# A nanobody against the helical face of YmcA

YmcA from Kurthia is a cell fate regulator of the YheA/YmcA/DUF963 family, associated with sporulation, competence and biofilm development. The site considered here is a helical surface where hydrophobic side chains lie among glutamines and charged residues. The binder is a 124-residue nanobody.

Target sequence: MPERFSNEDIKRKAQQIAAQIEQSEEVAFFKRAEAQLNNNKKVQKKIAEIKLLQKQAVNLQHYGKYAAQHEVEAKIDALQQEIDDMPIVDQFKGVHKDVNELLQLVAKTMADHLEK

Starting nanobody: EVQLVESGGGLVKPGGSLRLSCAASGFTFSTYIMAWFRQAPGKEREFVSAIEDEGLAAYADSVKGRFTISRDNAKNSLYLQMNSLRAEDTAVYYCAANFLGSLRGHKERDYLYWGQGTLVTVSS

Computed backbone of the complex, before any changes:
């Protein structure tokens, strides 16, 4: 059994590790956030309102009523911002970015080591 | 384990058609907003189309009328039918998923899960 891995084996393993780290942390966090949001009646009301406004916007676009469409879209954007400003959602977006940057750094470091 | 795997990319002449597929696993596909983004060489990744859980869809102006997004929740699959392809459509196309969102404000930051992309080249 060889005791050394090929450059391709090391790159493949690094990619597997990076994917497992990102997937585990992000998925676990997101599932907890989903559960909290599903139990929050104010959040559920905002989500339901966004869905109604989206249907209105699609209809207005279909009939060429672009000024009214843009007004509805502004309301959707405001509701989306309220959701995005929630601490758990904002925290996730920050963690997601940091994890992706770390995984890229790990993959780069391993690749540079293999090239000597 | 969450995976999004794109397929169907390739080389096609201007005016041709391609159908992209994205196979999803590891999450409840039917409750997510699904989207296609694309990234041309030397450019930032840009929104192409999104479809929400009940089937309402939005399109970037540059593809409206030529591209059709669809989903099959029973197969956990997302599709993009691309017709009347142009050289400007050349890009790596990415499948993406968002838990909470709208058919507007398609920031990359809002999408939790991403595929690795499939290359579409439109050339004579």
């Amino acid at each position: 059994m060889p005791e050394r891995f090929s450059n391709e084996d090391i790159k493949r393993k690094a990619q597997q590790i990076a994917a497992q780290i990102e997937q585990s942390e992000e998925v676990a966090f997101f599932k907890r956030a989903e559960a909290q949001l599903n139990n929050n009646k104010k959040v559920q009301k905002k989500i339901a309102e966004i869905k109604l406004l989206q249907k209105q916007a699609v209809n207005l676009q279909h009939y060429g009523k672009y000024a009214a469409q843009h007004e509805v879209e502004a309301k959707i954007d405001a509701l989306q911002q309220e959701i995005d400003d929630m601490p758990i959602v904002d925290q996730f977006k920050g963690v997601h970015k940091d994890v992706n940057e770390l995984l890229q750094l790990v993959a780069k470091t391993m690749a540079d080591h293999l090239e000597k | 384990e969450v995976q999004l795997v794109e397929s169907g990319g390739g080389l096609v002449k201007p005016g041709g058609s391609l159908r992209l597929s994205c196979a999803a696993s590891g999450f409840t596909f039917s409750t997510y907003i699904m989207a296609w983004f694309r990234q041309a060489p030397g450019k930032e990744r840009e929104f192409v189309s999104a479809i929400e859980d009940e089937g309402l869809a939005a399109y970037a102006d540059s593809v409206k009328g030529r591209f059709t997004i669809s989903r099959d929740n029973a197969k956990n699959s997302l599709y993009l039918q691309m017709n009347s392809l142009r050289a400007e459509d050349t890009a790596v196309y990415y499948c993406a998923a968002n838990f909470l969102g709208s058919l507007r404000g398609h920031k990359e930051r809002d999408y939790l899960y991403w595929g690795q992309g499939t290359l579409v080249t439109v050339s004579s």

Every structure and effect on binding described here is predicted by a model, not measured. Residues are numbered sequentially along each chain, without an antibody numbering scheme.

Two of the nanobody's binding loops supply most of the starting contacts. In CDR2, D53 and E54 form salt bridges with target K51 and K55, while CDR3 reaches from target E34 and L37 across to E73 and D77. Each variant is built from the parent sequence, meaning the best design so far, and is compared with it.

## CDR3 against the helices

The swap L103F enlarges a binder leucine that rests against target Q54 and makes a backbone hydrogen bond to it. Carrying L103F, the nanobody is predicted to bind more weakly than the parent sequence. The model cannot place it with confidence, so the cause is uncertain, but a rigid ring may fit poorly where leucine sits.

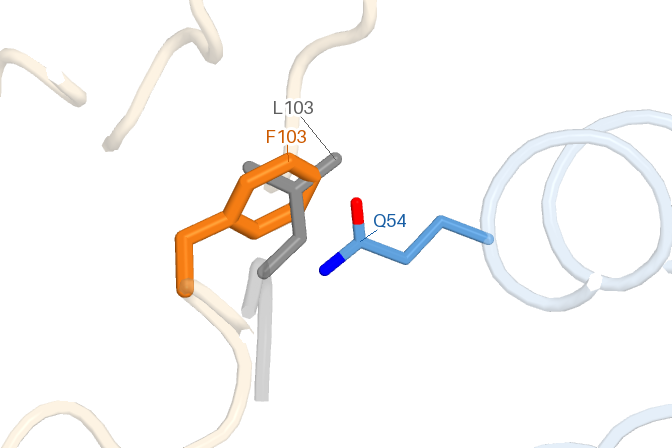
L103F is shown beside target Q54, with the old side chain gray, the new one orange and the target blue. Here and below, any dashes link polar atoms that lie close in one sampled model; some don't hold up in repeat predictions, and the text doesn't count them.

G101N adds a polar side chain to a binder glycine that only grazes target Q80. The predicted affinity comes out about even with that of the parent sequence, which is retained. Asparagine brushes target I47, I50, Q54 and Q80, and binder Y32 gains a hydrogen bond to target E34. There seems to be room here, although an amide may gain little from partly hydrophobic surroundings.

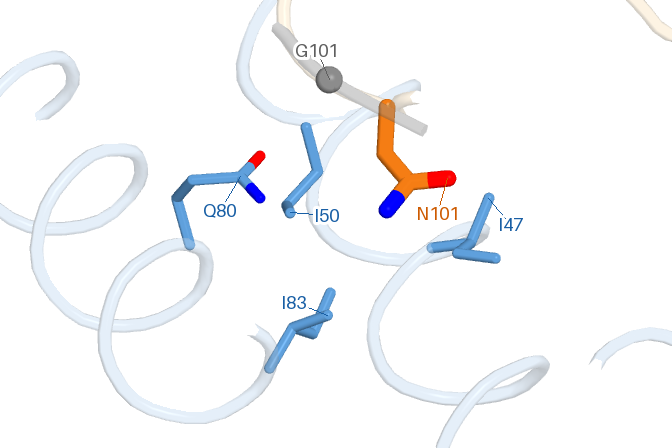
G101N is shown among target I47, I50, Q80 and I83.

Y111F removes the hydroxyl from a binder tyrosine with no lasting target contact. Our model estimates that binding is essentially unchanged, and the swap is not kept. Phenylalanine likewise stays off the target, while binder R104 adds packing against target D77. The hydroxyl appears dispensable.

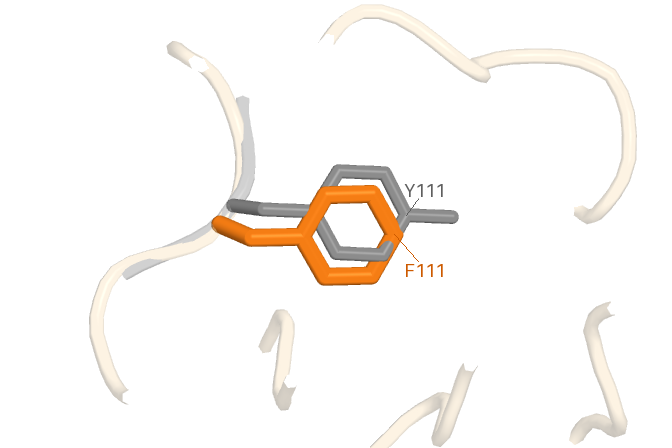
Y111F is shown with no target residue near enough to draw.

F99H/Y111N replaces that same tyrosine along with binder F99, whose ring lies against target E34. The computed verdict is reduced binding. No reliable arrangement of the complex emerges. Histidine may be too polar for position 99, or the loop may need a ring at 111, but the pair cannot separate these possibilities.

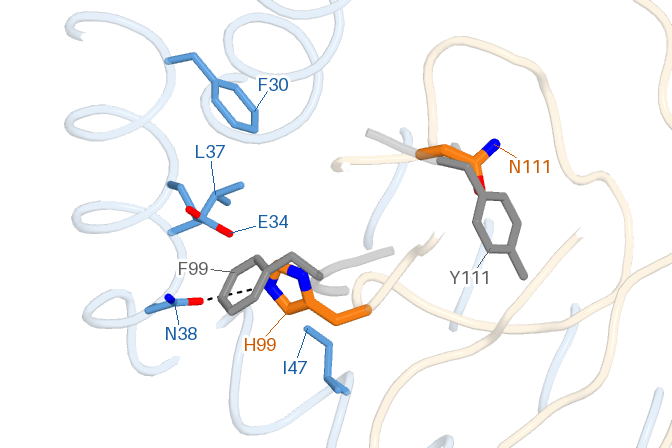
F99H/Y111N is shown with target F30, E34, L37, N38 and I47.

## Around target Q80

Binder S102 makes a backbone hydrogen bond to target Q80, and S102Y gives it a large aromatic side chain. With this swap, the nanobody is expected to bind less well than the parent sequence. Its position on the target is uncertain. A backbone hydrogen bond requires close approach, which tyrosine may obstruct.

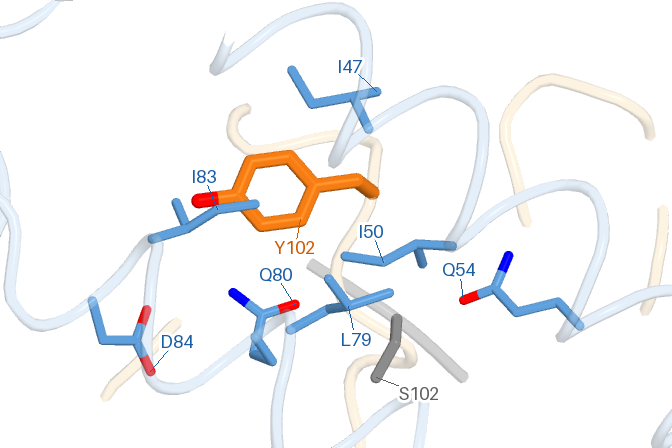
S102Y is laid onto the earlier design's pose, near target I47, I50, Q54, Q80 and I83.

S102I/Y111S puts a branched hydrocarbon at the same Q80 contact and shrinks binder Y111, which lacks a steady target partner. Set against the parent sequence, the modelled affinity falls behind. There is no dependable pose to inspect. Isoleucine could crowd the loop backbone, though the loss of the tyrosine may also contribute.

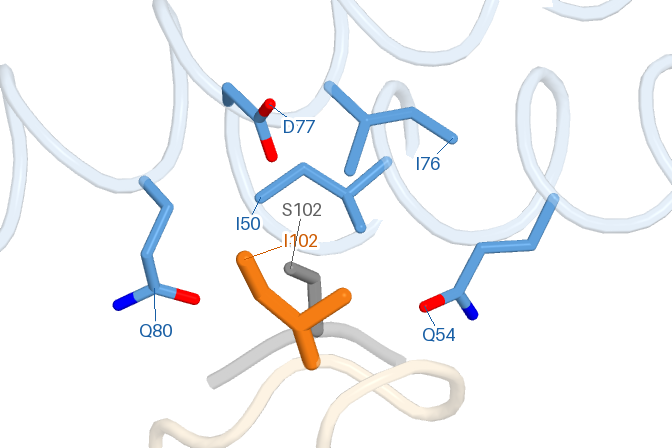
S102I is shown with target I50, Q54, I76, D77 and Q80.

S102W changes only the serine at target Q80, this time to the largest side chain. The model estimates diminished binding and cannot settle on a placement. Together with the tyrosine result, this suggests that position 102 tolerates bulk poorly.

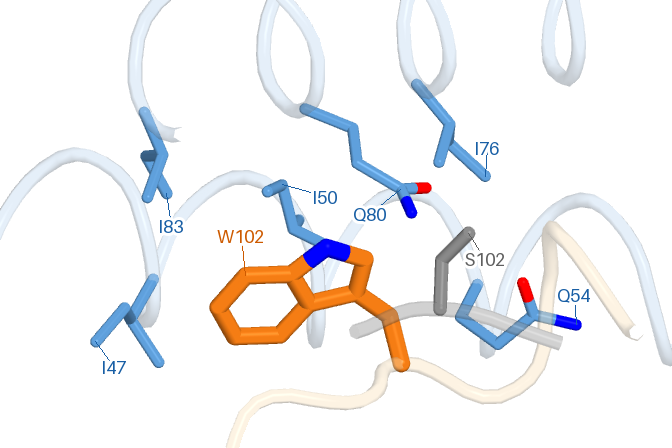
S102W is shown among target I47, I50, Q54, I76, Q80 and I83.

N98R/H106I alters two CDR3 residues, neither in sustained contact with the target. The predicted verdict is improved binding, and this variant becomes the parent sequence. Binder R98 just reaches target Q80, I106 makes no steady contact, and binder R104 gains packing against target D77. These small changes do not clearly explain the gain, and neither swap can be credited alone.

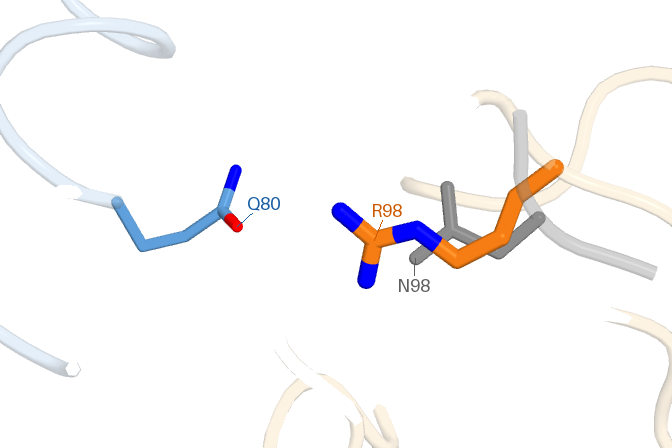
N98R is shown beside target Q80.

## The acidic edges at target E34 and D84

F99K puts a positive charge in place of the binder ring that now lies against target E34 and L37. Carrying it, the nanobody is predicted to be a weaker binder than the parent sequence. Lysine keeps the E34 packing and adds a salt bridge there, but the L37 contact disappears, as does that between binder L112 and target F30. The new ion pair probably fails to repay the lost hydrophobic packing.

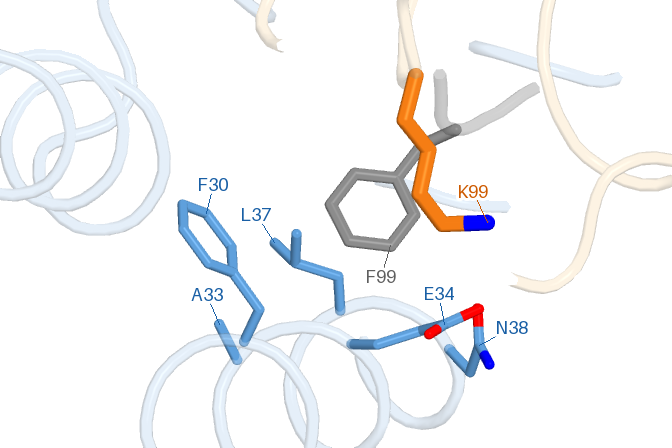
F99K is shown with target F30, A33, E34, L37 and N38.

I33L/G105Q changes one residue in CDR1 and one in CDR3, both without a persistent target contact. The computed affinity comes out ahead, so both swaps enter the parent sequence. Binder L33 still has no steady partner, whereas Q105 lies against target Q80 and hydrogen bonds to target D84. The reach of glutamine is a plausible source of the gain, although an indirect effect of L33 cannot be excluded.

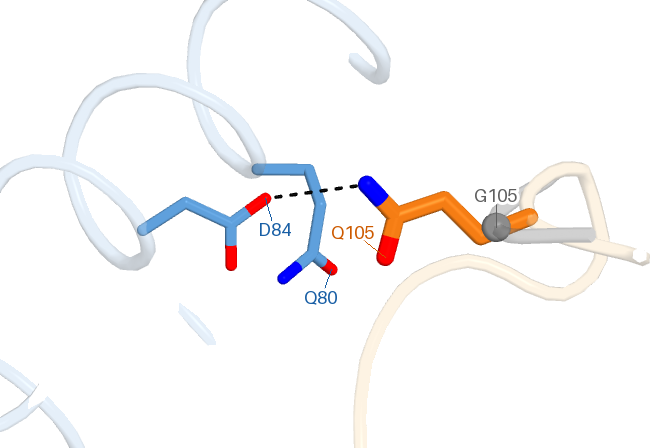
G105Q is shown with target Q80 and D84.

## The middle of CDR3

G26I/S102L replaces a CDR1 glycine that does not engage the target, together with the serine that now both packs against target Q80 and hydrogen bonds to it. Our model estimates that binding is greatly diminished. It offers no trustworthy pose. Crowding by leucine would agree with the other swaps at 102, but losing the flexible glycine could also matter.

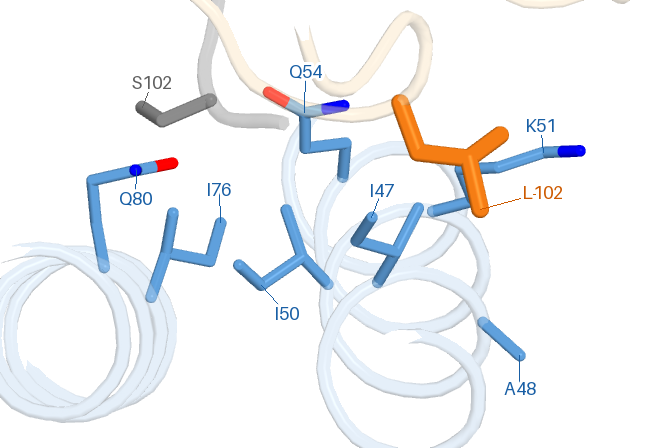
S102L is laid onto the earlier design's pose, near target I47, I50, Q54, I76 and Q80.

S102H exchanges the same Q80-contacting serine for a polar ring. The modelled verdict is sharply reduced binding. Histidine touches target I50, I76 and Q80 and hydrogen bonds to Q80, but the original backbone bond is absent, and binder Q105 loses its bond to target D84. A larger residue may shift the loop even while making contacts of its own.

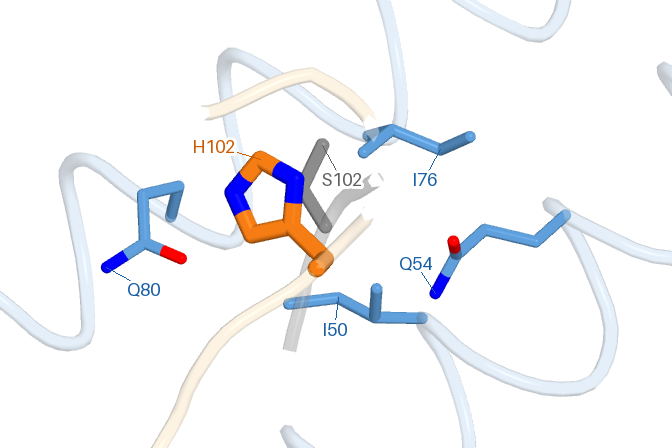
S102H is shown among target I50, Q54, I76 and Q80.

R104F removes a binder arginine that lies along target E73, I76 and D77 and forms salt bridges with both acids. With R104F, the nanobody is expected to bind far more weakly than the parent sequence. The ring meets target Q54, A57, E73 and I76, but cannot pair with a charge. Elsewhere, binder E54 loses its bridges to target K51 and K55, while binder E52 pairs with K51. Binder R98 pairs with target D84 but approaches the like-charged K93. The likeliest reading is that these new contacts cannot replace arginine's match to the acidic patch.

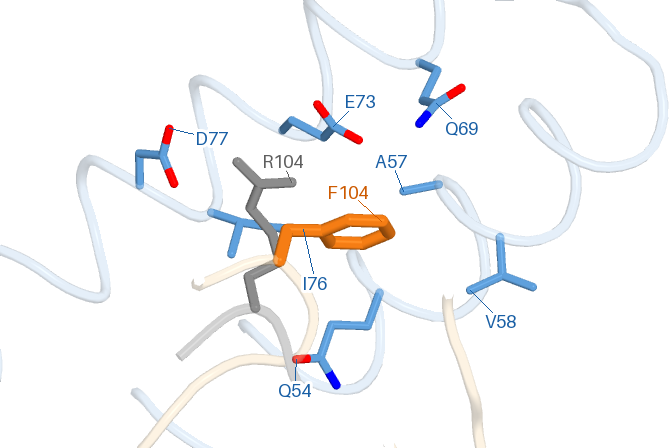
R104F is shown with target Q54, A57, E73, I76 and D77.

## CDR2 and the start of CDR3

E54D/F99L shortens the binder glutamate that pairs with target K51 and K55, and replaces the ring touching target E34, L37 and F92. The predicted affinity comes out far behind that of the parent sequence. The complex has no confident geometry. Both swaps look conservative, yet aspartate has less reach and leucine less surface, and either could be responsible.

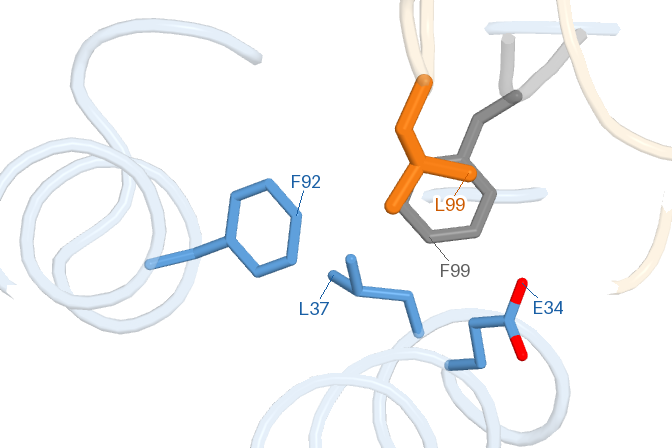
F99L is shown with target E34, L37 and F92.

F99N/L100Y trades that same ring for a small amide and enlarges binder L100, which at this stage only skims target I47. The model estimates a large loss of binding. Y100 settles against target L37 and I47, but N99 hardly reaches L37. The binder also loses its E54 bridge to target K51, S102 packing on target Q80 and Q105 bond to target D84. A ring at 100 apparently cannot stand in for one at 99, though the two effects are not isolated.

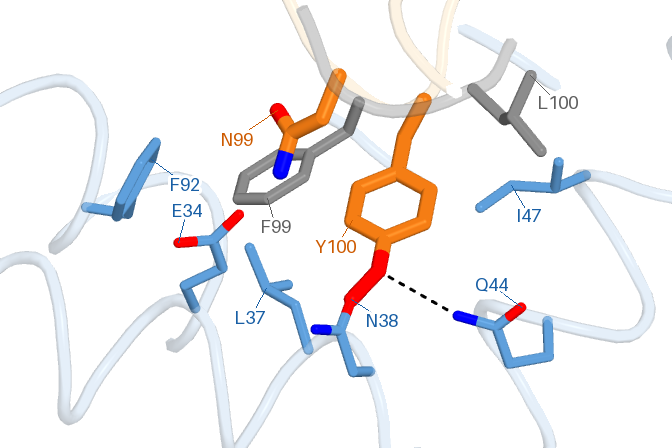
F99N/L100Y is shown with target E34, L37, N38, I47 and F92.

R98N restores the starting asparagine in place of a binder arginine that lightly touches target Q80. The computed verdict is improved binding, and the swap is kept. N98 itself only grazes target K93, but its neighbors engage more fully. Binder F99 adds packing against target N38 and a backbone hydrogen bond to K93, and binder L100 meets target L37. The S102 packing on target Q80 and the Q105 bond to target D84 are lost. In this background, the smaller residue may let the start of the loop seat better.

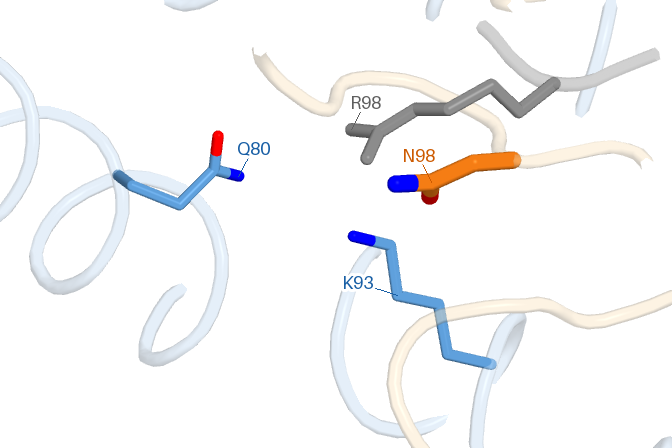
R98N is shown with target Q80 and K93.

## The assembled interface

The best design overall carries I33L/G105Q/H106I relative to the start. It is predicted to bind far better, with a confidently modelled interface.

Final nanobody: EVQLVESGGGLVKPGGSLRLSCAASGFTFSTYLMAWFRQAPGKEREFVSAIEDEGLAAYADSVKGRFTISRDNAKNSLYLQMNSLRAEDTAVYYCAANFLGSLRQIKERDYLYWGQGTLVTVSS

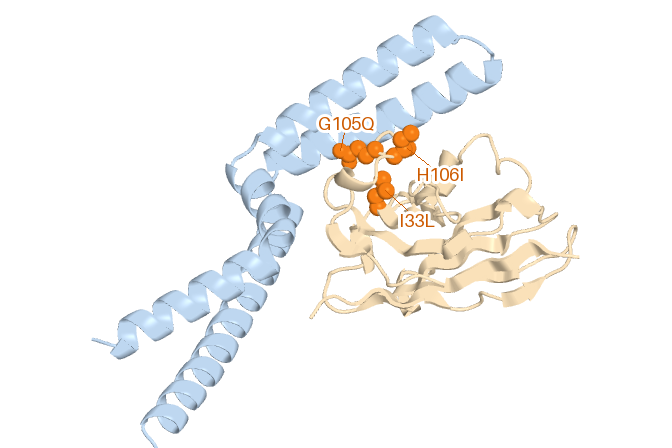
The final complex is shown with the target pale blue, the binder pale orange and side chains that differ from the start as orange spheres.

## What this surface asks of a binder

The predictions favor an interface carried by CDR3. Phenylalanine is preferred at binder position 99, where it covers target E34, L37, N38 and F92, beside the hydrophobic L100 on target L37, V43, I47 and V89. A small serine at 102 and leucine at 103 maintain backbone hydrogen bonds to target Q80 and Q54. Arginine at 104 supplies the positive charge for target E73 and D77.

Around this core, the favored design sets acidic D53 and E54 against target K51, L56 against target Q54, K55 and V58, and polar CDR1 residues against target E34 and N38. Binder Q105 rests on target Q80, although its contribution, like those of binder L33 and I106, is never tested alone.

The predictions argue against bulk at 102, phenylalanine at 103 or 104, and polar or charged replacements at 99. In the final background they also prefer asparagine to arginine at 98. They give little reward to a new contact that comes at the cost of the loop's existing hydrophobic packing, backbone hydrogen bonds or charge pairing.